Target, a cupin domain protein from Planctomycetia: MSEHNFQIRQLSDELQPPESGKQNVVLTDDDNTKVVLFAFAAGDGLKEHVAPLPAIIQIIKGEAELTVGEETVAGKPGTWIQMAAKTPHSIKASTPLVMLLTLLK

Starting design, a 79-residue minibinder: ESERERELRELLRAAAEYLARRGEYEAARRLMELANNPRATDSQLNYAFAAAIEAHLRKGNEGLYDFLERRYGNMFFFV

The predicted pose of the binder on its target:
Amino acid sequence: MSEHNFQIRQLSDELQPPESGKQNVVLTDDDNTKVVLFAFAAGDGLKEHVAPLPAIIQIIKGEAELTVGEETVAGKPGTWIQMAAKTPHSIKASTPLVMLLTLLK
Amino acid sequence: ESERERELRELLRAAAEYLARRGEYEAARRLMELANNPRATDSQLNYAFAAAIEAHLRKGNEGLYDFLERRYGNMFFFV
Repeated sequence: MSEHNFQIRQLSDELQPPESGKQNVVLTDDDNTKVVLFAFAAGDGLKEHVAPLPAIIQIIKGEAELTVGEETVAGKPGTWIQMAAKTPHSIKASTPLVMLLTLLK
Repeated sequence: ESERERELRELLRAAAEYLARRGEYEAARRLMELANNPRATDSQLNYAFAAAIEAHLRKGNEGLYDFLERRYGNMFFFV
């Protein structure tokens, strides 16, 4: 059994937003990180919640309204958000949206 | 009780079970009491779950996280 120590992805090609709802694919899940690519139809998203791990959110395609702590953010491709564990946040897609989530273990 | 609340309560009870087995009786009791409180809100359950895991990770102890991830999968933690 062999194992490669790297991955190379073109994120914009990996996952297409559905006509309704949301989809995800786990890209990496190892001892150090968990990386999940999300795609949302316009109007869908994640209700306000907290996670037990520090996280980085990056918008890959589309636009979204995000809340992070007490801040409201107009997300667009290139938007990068770093937050500590237990930071309240929400995401609502304004257009079909592709977003990368990196959780730091 | 919504489906999400039920899942969060089950996660909290599992976390309490793990903590009790490791001798963390006060922490286990607090989580179990919250999980069994019919008036606890979704936000209270979510925060307590996240806080318990984060506190152990900050001490370099990944055991609670690994236990819950193995038992319930990854999406119950983060979405």

The site centres on the target loop from Lys47 to Leu53, together with Ala85, Lys86, neighbouring strands and the terminal Lys105. Binder helix 3 lies along this loop, helix 4 meets target Leu53, Lys34 and Lys105, and the binder's tail reaches target Phe38, Leu46 and Leu103. All structures and binding outcomes described here are computed, not measured. Each step is compared with the baseline, the best design up to that point.

Step 1, I53R/F77Y, ranks far worse than the starting design. In the baseline, binder Ile53 rests against target Pro52, which binder Phe77 only grazes. The variant has no reliable binding pose. A charged arginine may be a poor partner for the nonpolar proline ring, but the two changes are not separated.

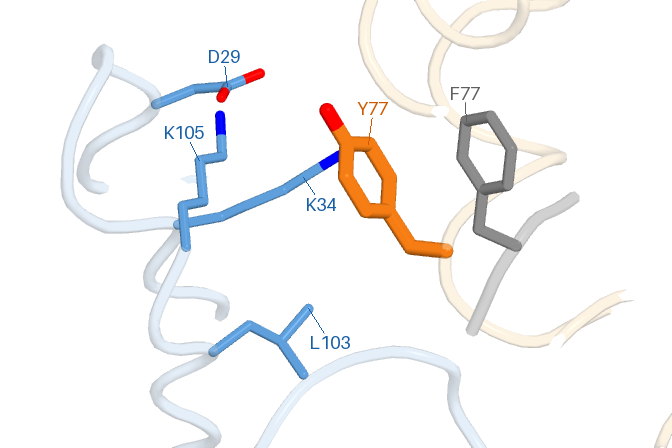
F77Y, with the variant laid onto the earlier pose, showing the old side chain in gray, the new one in orange and target Asp29, Lys34, Leu103 and Lys105 in blue. Throughout, dashed lines are the polar contacts of just the one model drawn; the description keeps to bonds found in a majority of the models.

Step 2, A50V/E69R/N74D, greatly reduces predicted binding. Binder Ala50 originally sits against target Pro52, while binder Glu69 and Asn74 hold target Lys34 through a salt bridge and a hydrogen bond. The variant cannot be placed with confidence. Valine may crowd the loop, and arginine may repel the lysine.

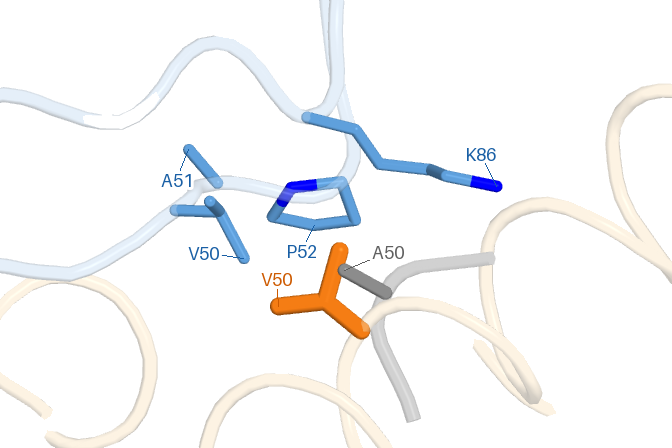
A50V beside target Val50, Ala51, Pro52 and Lys86.

In step 3, I53R/Y65A/F77Y scores far below the baseline. It repeats step 1 and also removes the ring of binder Tyr65 from target Leu53 and Lys105. Again no dependable pose emerges, so the cost of the alanine itself is unknown.

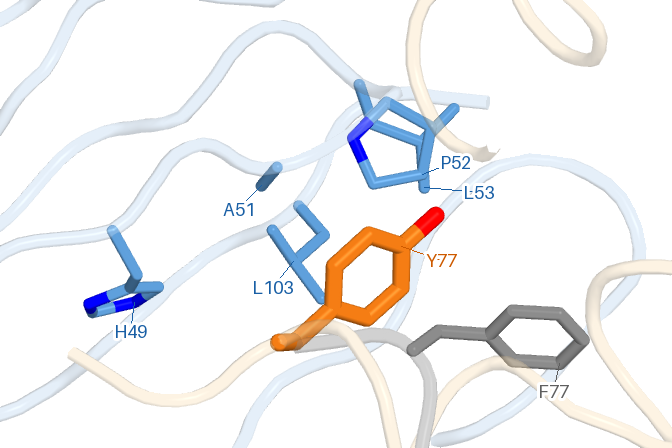
F77Y, overlaid on the earlier pose, with target His49, Ala51, Pro52, Leu53 and Leu103.

With N46L/I53M/N61E in step 4, the modelled interaction gets much weaker. Binder Asn46 hydrogen-bonds to the backbone of target Val50, which a leucine side chain cannot do. Binder Ile53 on target Pro52 is also replaced, whereas binder Asn61 has no lasting contact to lose. The missing bond is a plausible cause, although the variant's placement is uncertain.

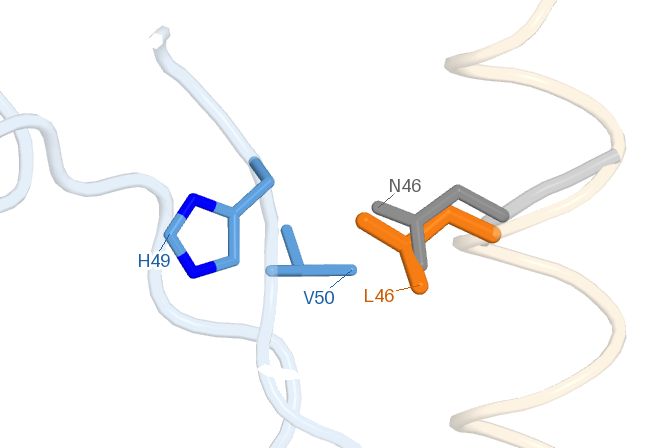
N46L beside target His49 and Val50.

Step 5, N46R/A50G, gives much lower predicted affinity. No clear pose remains. Arginine is probably too long to reproduce the bond from binder Asn46 to target Val50, while glycine removes the methyl group facing target Pro52 and tends to destabilise helices.

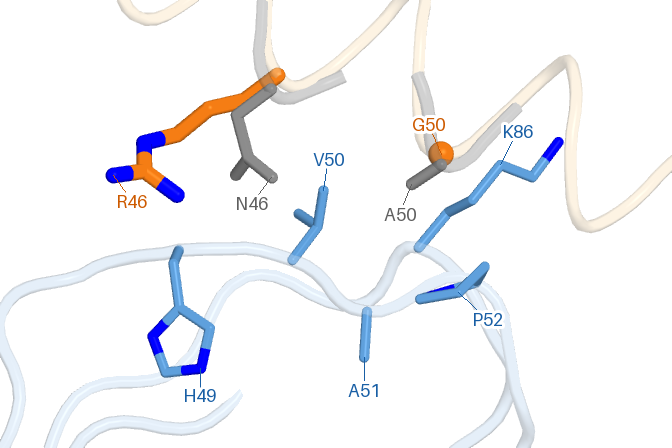
N46R/A50G, overlaid on the earlier pose, with target His49 to Pro52 and Lys86.

Step 6, N46L/Y65R, ranks far worse. It replaces both the binder's hydrogen-bonding partner for target Val50 and its aromatic ring against target Leu53 and Lys105. Either loss could explain why the variant finds no convincing position.

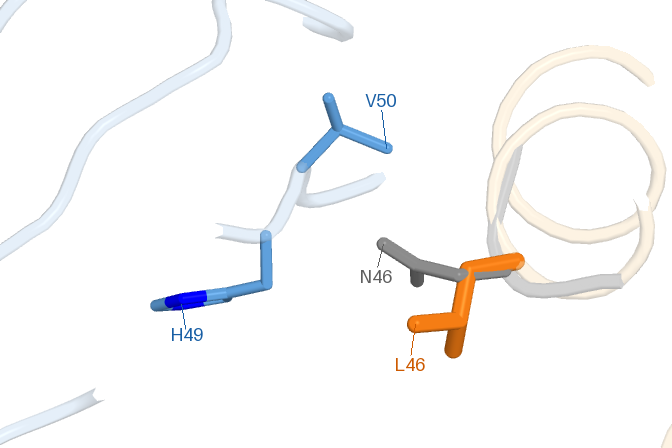
N46L, overlaid on the earlier pose, with target His49 and Val50.

After M32R/E69T/M75Q in step 7, predicted binding is essentially unchanged. Binder positions 32 and 75 make no steady contact before or after. Threonine gives up the salt bridge to target Lys34 but also removes a negative charge beside target Asp29, and these effects may cancel. Binder Tyr65 trades its packing on target Leu53 for hydrogen bonds to target Asp29 and Lys105, and binder Glu62 comes near the like-charged target Asp31. The starting design remains the baseline.

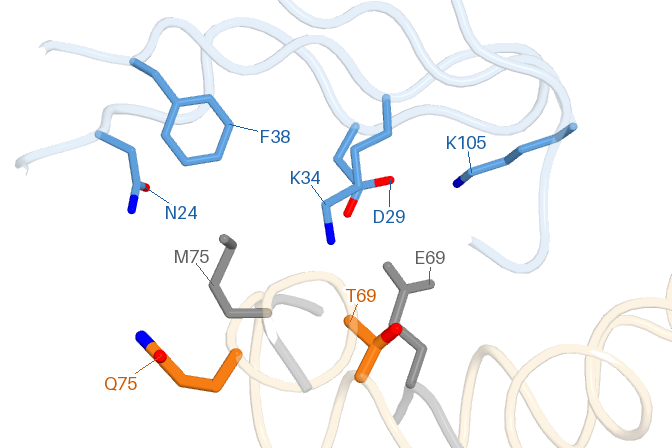
E69T/M75Q with target Asn24, Asp29, Lys34, Phe38 and Lys105.

Step 8, Y65D/F78Q, scores far below the baseline. Binder Tyr65 had covered target Leu53 and Lys105, and binder Phe78 had lain against target Leu103, its backbone bonding to target His49. The variant lacks a trustworthy pose, perhaps because polar side chains cover these leucines poorly.

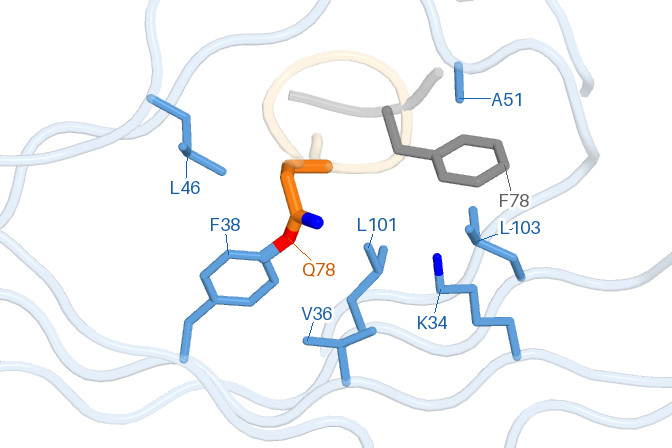
F78Q among target Lys34, Val36, Phe38, Leu46, Ala51, Leu101 and Leu103.

In step 9, R4K/D42E/E62R improves predicted binding. Binder Glu62 had no steady contact, whereas Arg62 hydrogen-bonds to the backbone of target Asp31 and lies against target Lys105. Binder position 4 loses a glancing contact with target His49, and position 42 stays off the interface. A long, positive hydrogen-bond donor near an aspartate is the likeliest contributor, though it is not tested alone. All three changes enter the baseline.

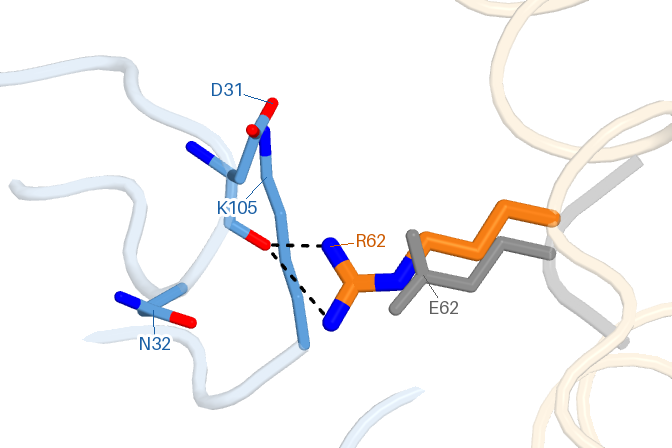
E62R beside target Asp31, Asn32 and Lys105.

Step 10, N46M/R62E/E69W, makes the modelled interaction much weaker. It replaces the binder side chains that bond to the backbone of target Val50 and Asp31, along with binder Glu69, which in this baseline pairs with both target Lys34 and Lys105. With no reliable pose, the loss cannot be apportioned.

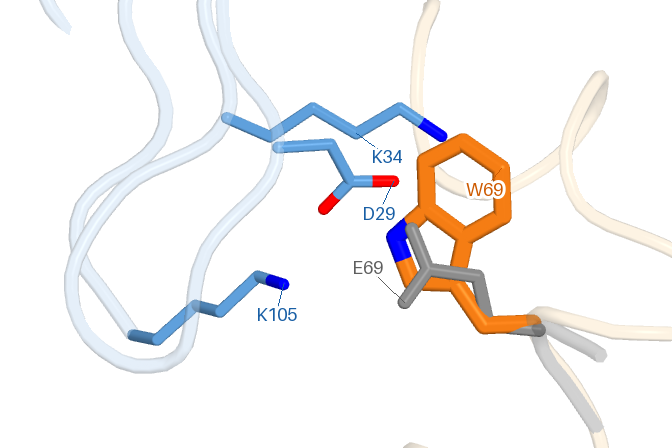
E69W, overlaid on the earlier pose, with target Asp29, Lys34 and Lys105.

Step 11, A51M/E69D, ranks worse. Binder Met51 packs against target Lys86, which alanine only brushed, but binder Glu54 loses its contact with target Ala85. The shorter binder Asp69 keeps the salt bridge to target Lys34 and loses the one to Lys105, while staying near target Asp29. It may therefore retain the repulsion with less compensation.

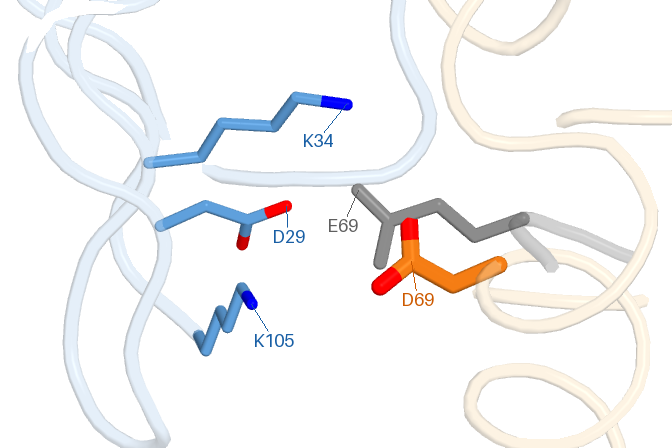
E69D beside target Asp29, Lys34 and Lys105.

With F76E/F77M in step 12, predicted affinity is higher. Binder Phe76 had only skimmed target Pro52. In a shifted pose, Glu76 forms a salt bridge with target Lys22, packs against target Leu46 and bonds through its backbone to target His49. Binder Phe77, which in the baseline lies on target Lys34, Val36, Phe38 and Leu103, becomes a methionine in light contact with the central loop.

Binder Asn46, Phe49 and Ala50 gain packing on target Val50, Pro52 and Ala51, respectively, while binder Leu57 leaves target Leu53. The new charge pair and the closer fit of helix 3 plausibly outweigh the lost packing. Both changes are carried forward.

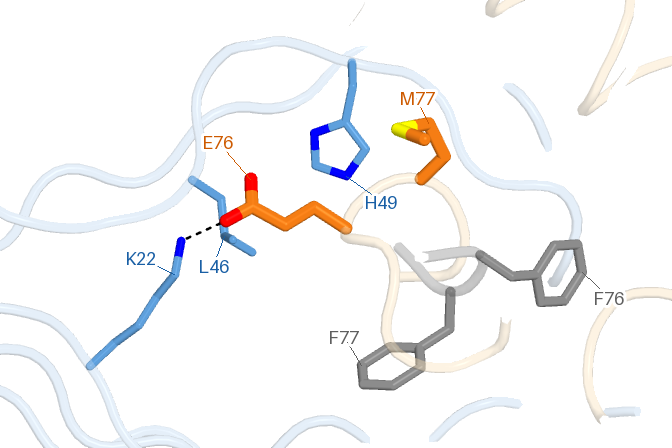
F76E/F77M, with the old binder laid onto the new pose, beside target Lys22, Leu46 and His49.

Step 13, N46H/Y65Q/M77I, sharply reduces predicted binding. The variant has no well-defined pose. Histidine can donate a hydrogen bond, but may not fit against target His49 and Val50 as binder Asn46 does. The aromatic cover on target Leu53 and Lys105 also goes, while binder Met77 had only marginal contacts.

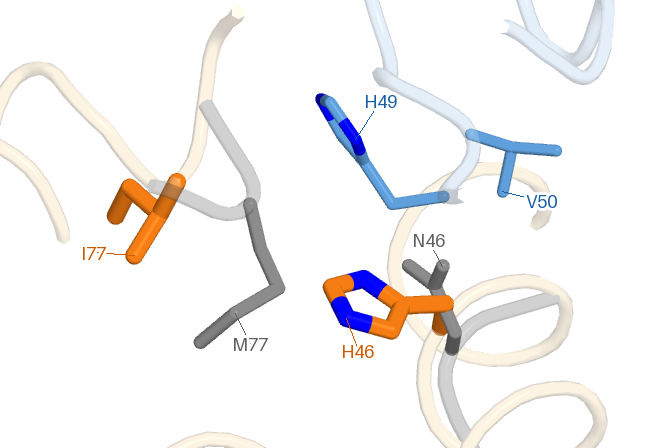
N46H/M77I beside target His49 and Val50.

In step 14, Y65Q/E76S scores far below the baseline. Neither new residue keeps a steady contact, so the binder loses the tyrosine's packing on target Leu53 and Lys105 and the glutamate's hold on target Lys22, Leu46 and His49. Helix 3 also loses packing on target Val50 and Pro52. Renewed contacts from binder Leu57 to target Leu53 and binder Asn74 to target Lys34 apparently do not compensate.

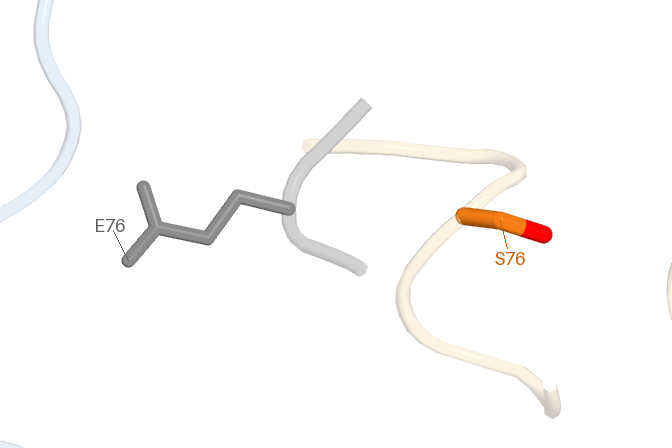
E76S, with the old binder laid onto the new pose and no target residue near enough to draw.

Step 15, E10R/E76A/V79I, lowers predicted affinity. Binder Ala76 cannot pair with target Lys22 and, as the pose shifts, only grazes target Lys34 and Leu103. Binder residue 79 keeps target Leu101, exchanges target Phe38 for Ala51 and Leu103, and moves its backbone bond from target His89 to His49. Binder position 10 remains out of contact. As in step 14, the result suggests that the glutamate helps position the tail.

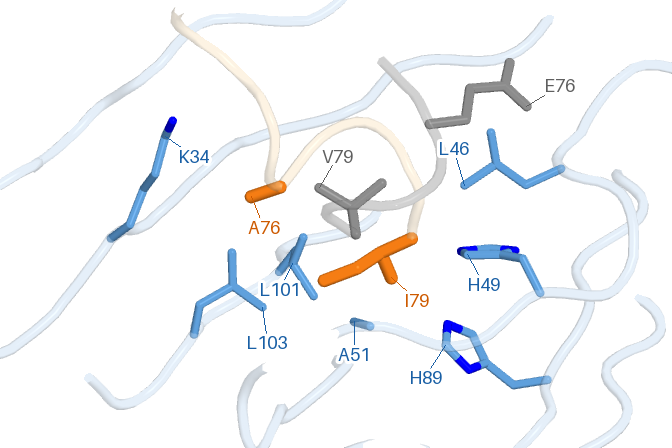
E76A/V79I among target Lys34, Leu46, His49, Ala51, His89, Leu101 and Leu103.

With I53M/E54S in step 16, the modelled interaction gets weaker. Methionine preserves the contact with target Pro52, although binder Ala50 loses its own. Binder Ser54 still touches target Lys86 but lacks the glutamate's salt bridge to it and its packing on target Ala85. Losing that charge pair is a likely cost.

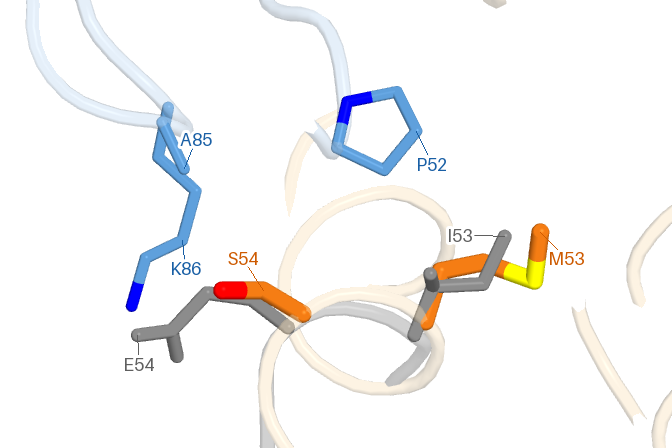
I53M/E54S beside target Pro52, Ala85 and Lys86.

Step 17, K4E/E54M, ranks far worse. Binder Glu4, replacing a lightly engaged lysine, forms a salt bridge with target Lys47, as does binder Glu42. Binder Met54 packs against target Pro52, Ala85 and Lys86 but cannot pair with the lysine's charge. Binder Ala50 loses target Val50 and Ala51, and binder Arg62 loses its packing on target Lys105. The new salt bridges seem a poor substitute for the original arrangement.

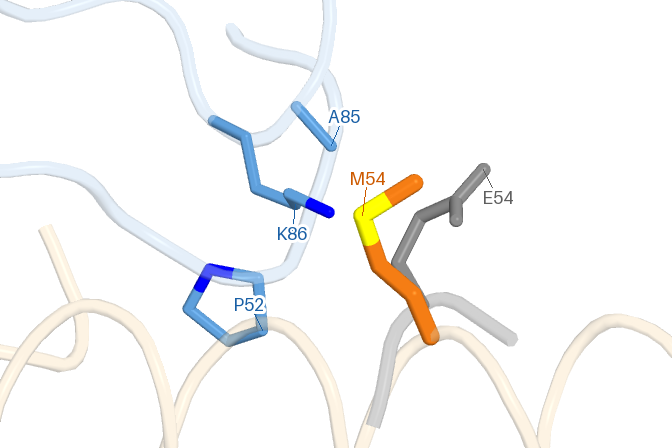
E54M beside target Pro52, Ala85 and Lys86.

Step 18, N46M/R62D, gives much lower predicted affinity. Neither new side chain can donate the hydrogen bonds made to the backbone of target Val50 and Asp31, and binder Asp62 may repel the latter residue. These remain inferences, since no dependable pose is obtained.

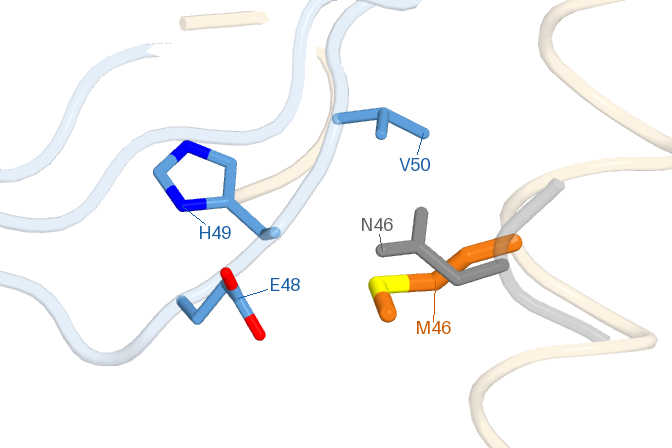
N46M beside target Glu48, His49 and Val50.

In step 19, K4R/M77F scores above the baseline. Binder Lys4 had only brushed target Lys47 to His49, whereas Arg4 packs against target Lys47 and hydrogen-bonds to the backbone of target Glu48. Binder Phe77 rests on target His49, replacing methionine's faint contacts. Arginine's reach and the flat aromatic ring may both suit the pose adopted in step 12. Both changes, which restore starting residues, are kept.

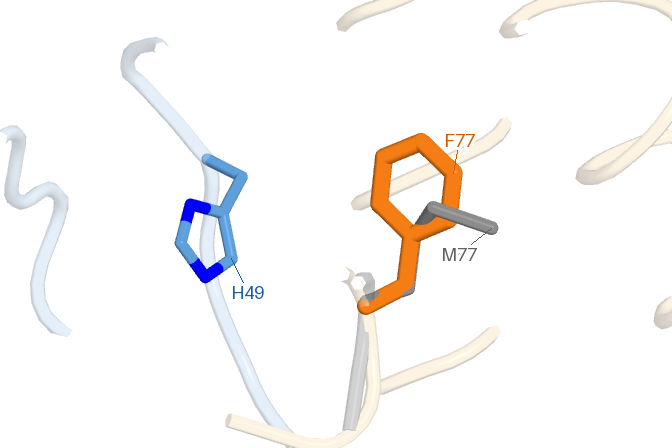
M77F beside target His49.

The best design overall is that of step 19: ESERERELRELLRAAAEYLARRGEYEAARRLMELANNPRATESQLNYAFAAAIEAHLRKGNRGLYDFLERRYGNMEFFV

It differs from the start by D42E/E62R/F76E, ranks far better than the start and has a confidently predicted interface.

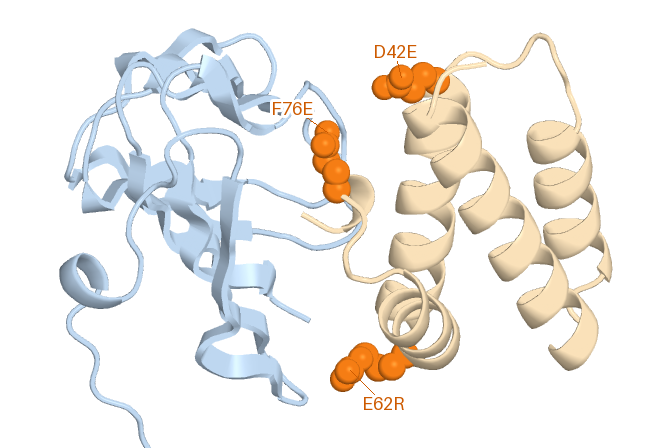
The whole final complex, with the target in pale blue, the binder in pale orange and side chains that differ from the start as orange spheres.

The predictions favor a binder that fits closely against target His49 to Pro52. In this design, that means a short hydrogen-bond donor, binder Asn46, facing the backbone of target Val50, and a nonpolar surface of binder Phe49, Ala50 and Ile53 around target Pro52. Beyond this core, they favor binder glutamates at 54 and 76 for target Lys86 and Lys22, and arginines at 4 and 62 for the backbone of target Glu48 and Asp31. Further packing comes from binder Tyr65 on target Leu53 and Lys105, binder Phe77 on target His49, and binder Val79 on target Phe38 and Leu101.

Because changes come in groups, these assignments are inferred. Even so, every variant that replaces binder Asn46, Ala50, Ile53, Glu54, Arg62, Tyr65 or Glu76 ranks worse, whereas Glu69 gives way to threonine in one variant with no clear predicted cost. The predictions argue against removing the donors that reach the target backbone, making the aromatic contacts small or polar, and trading the salt bridge to target Lys86 for extra packing.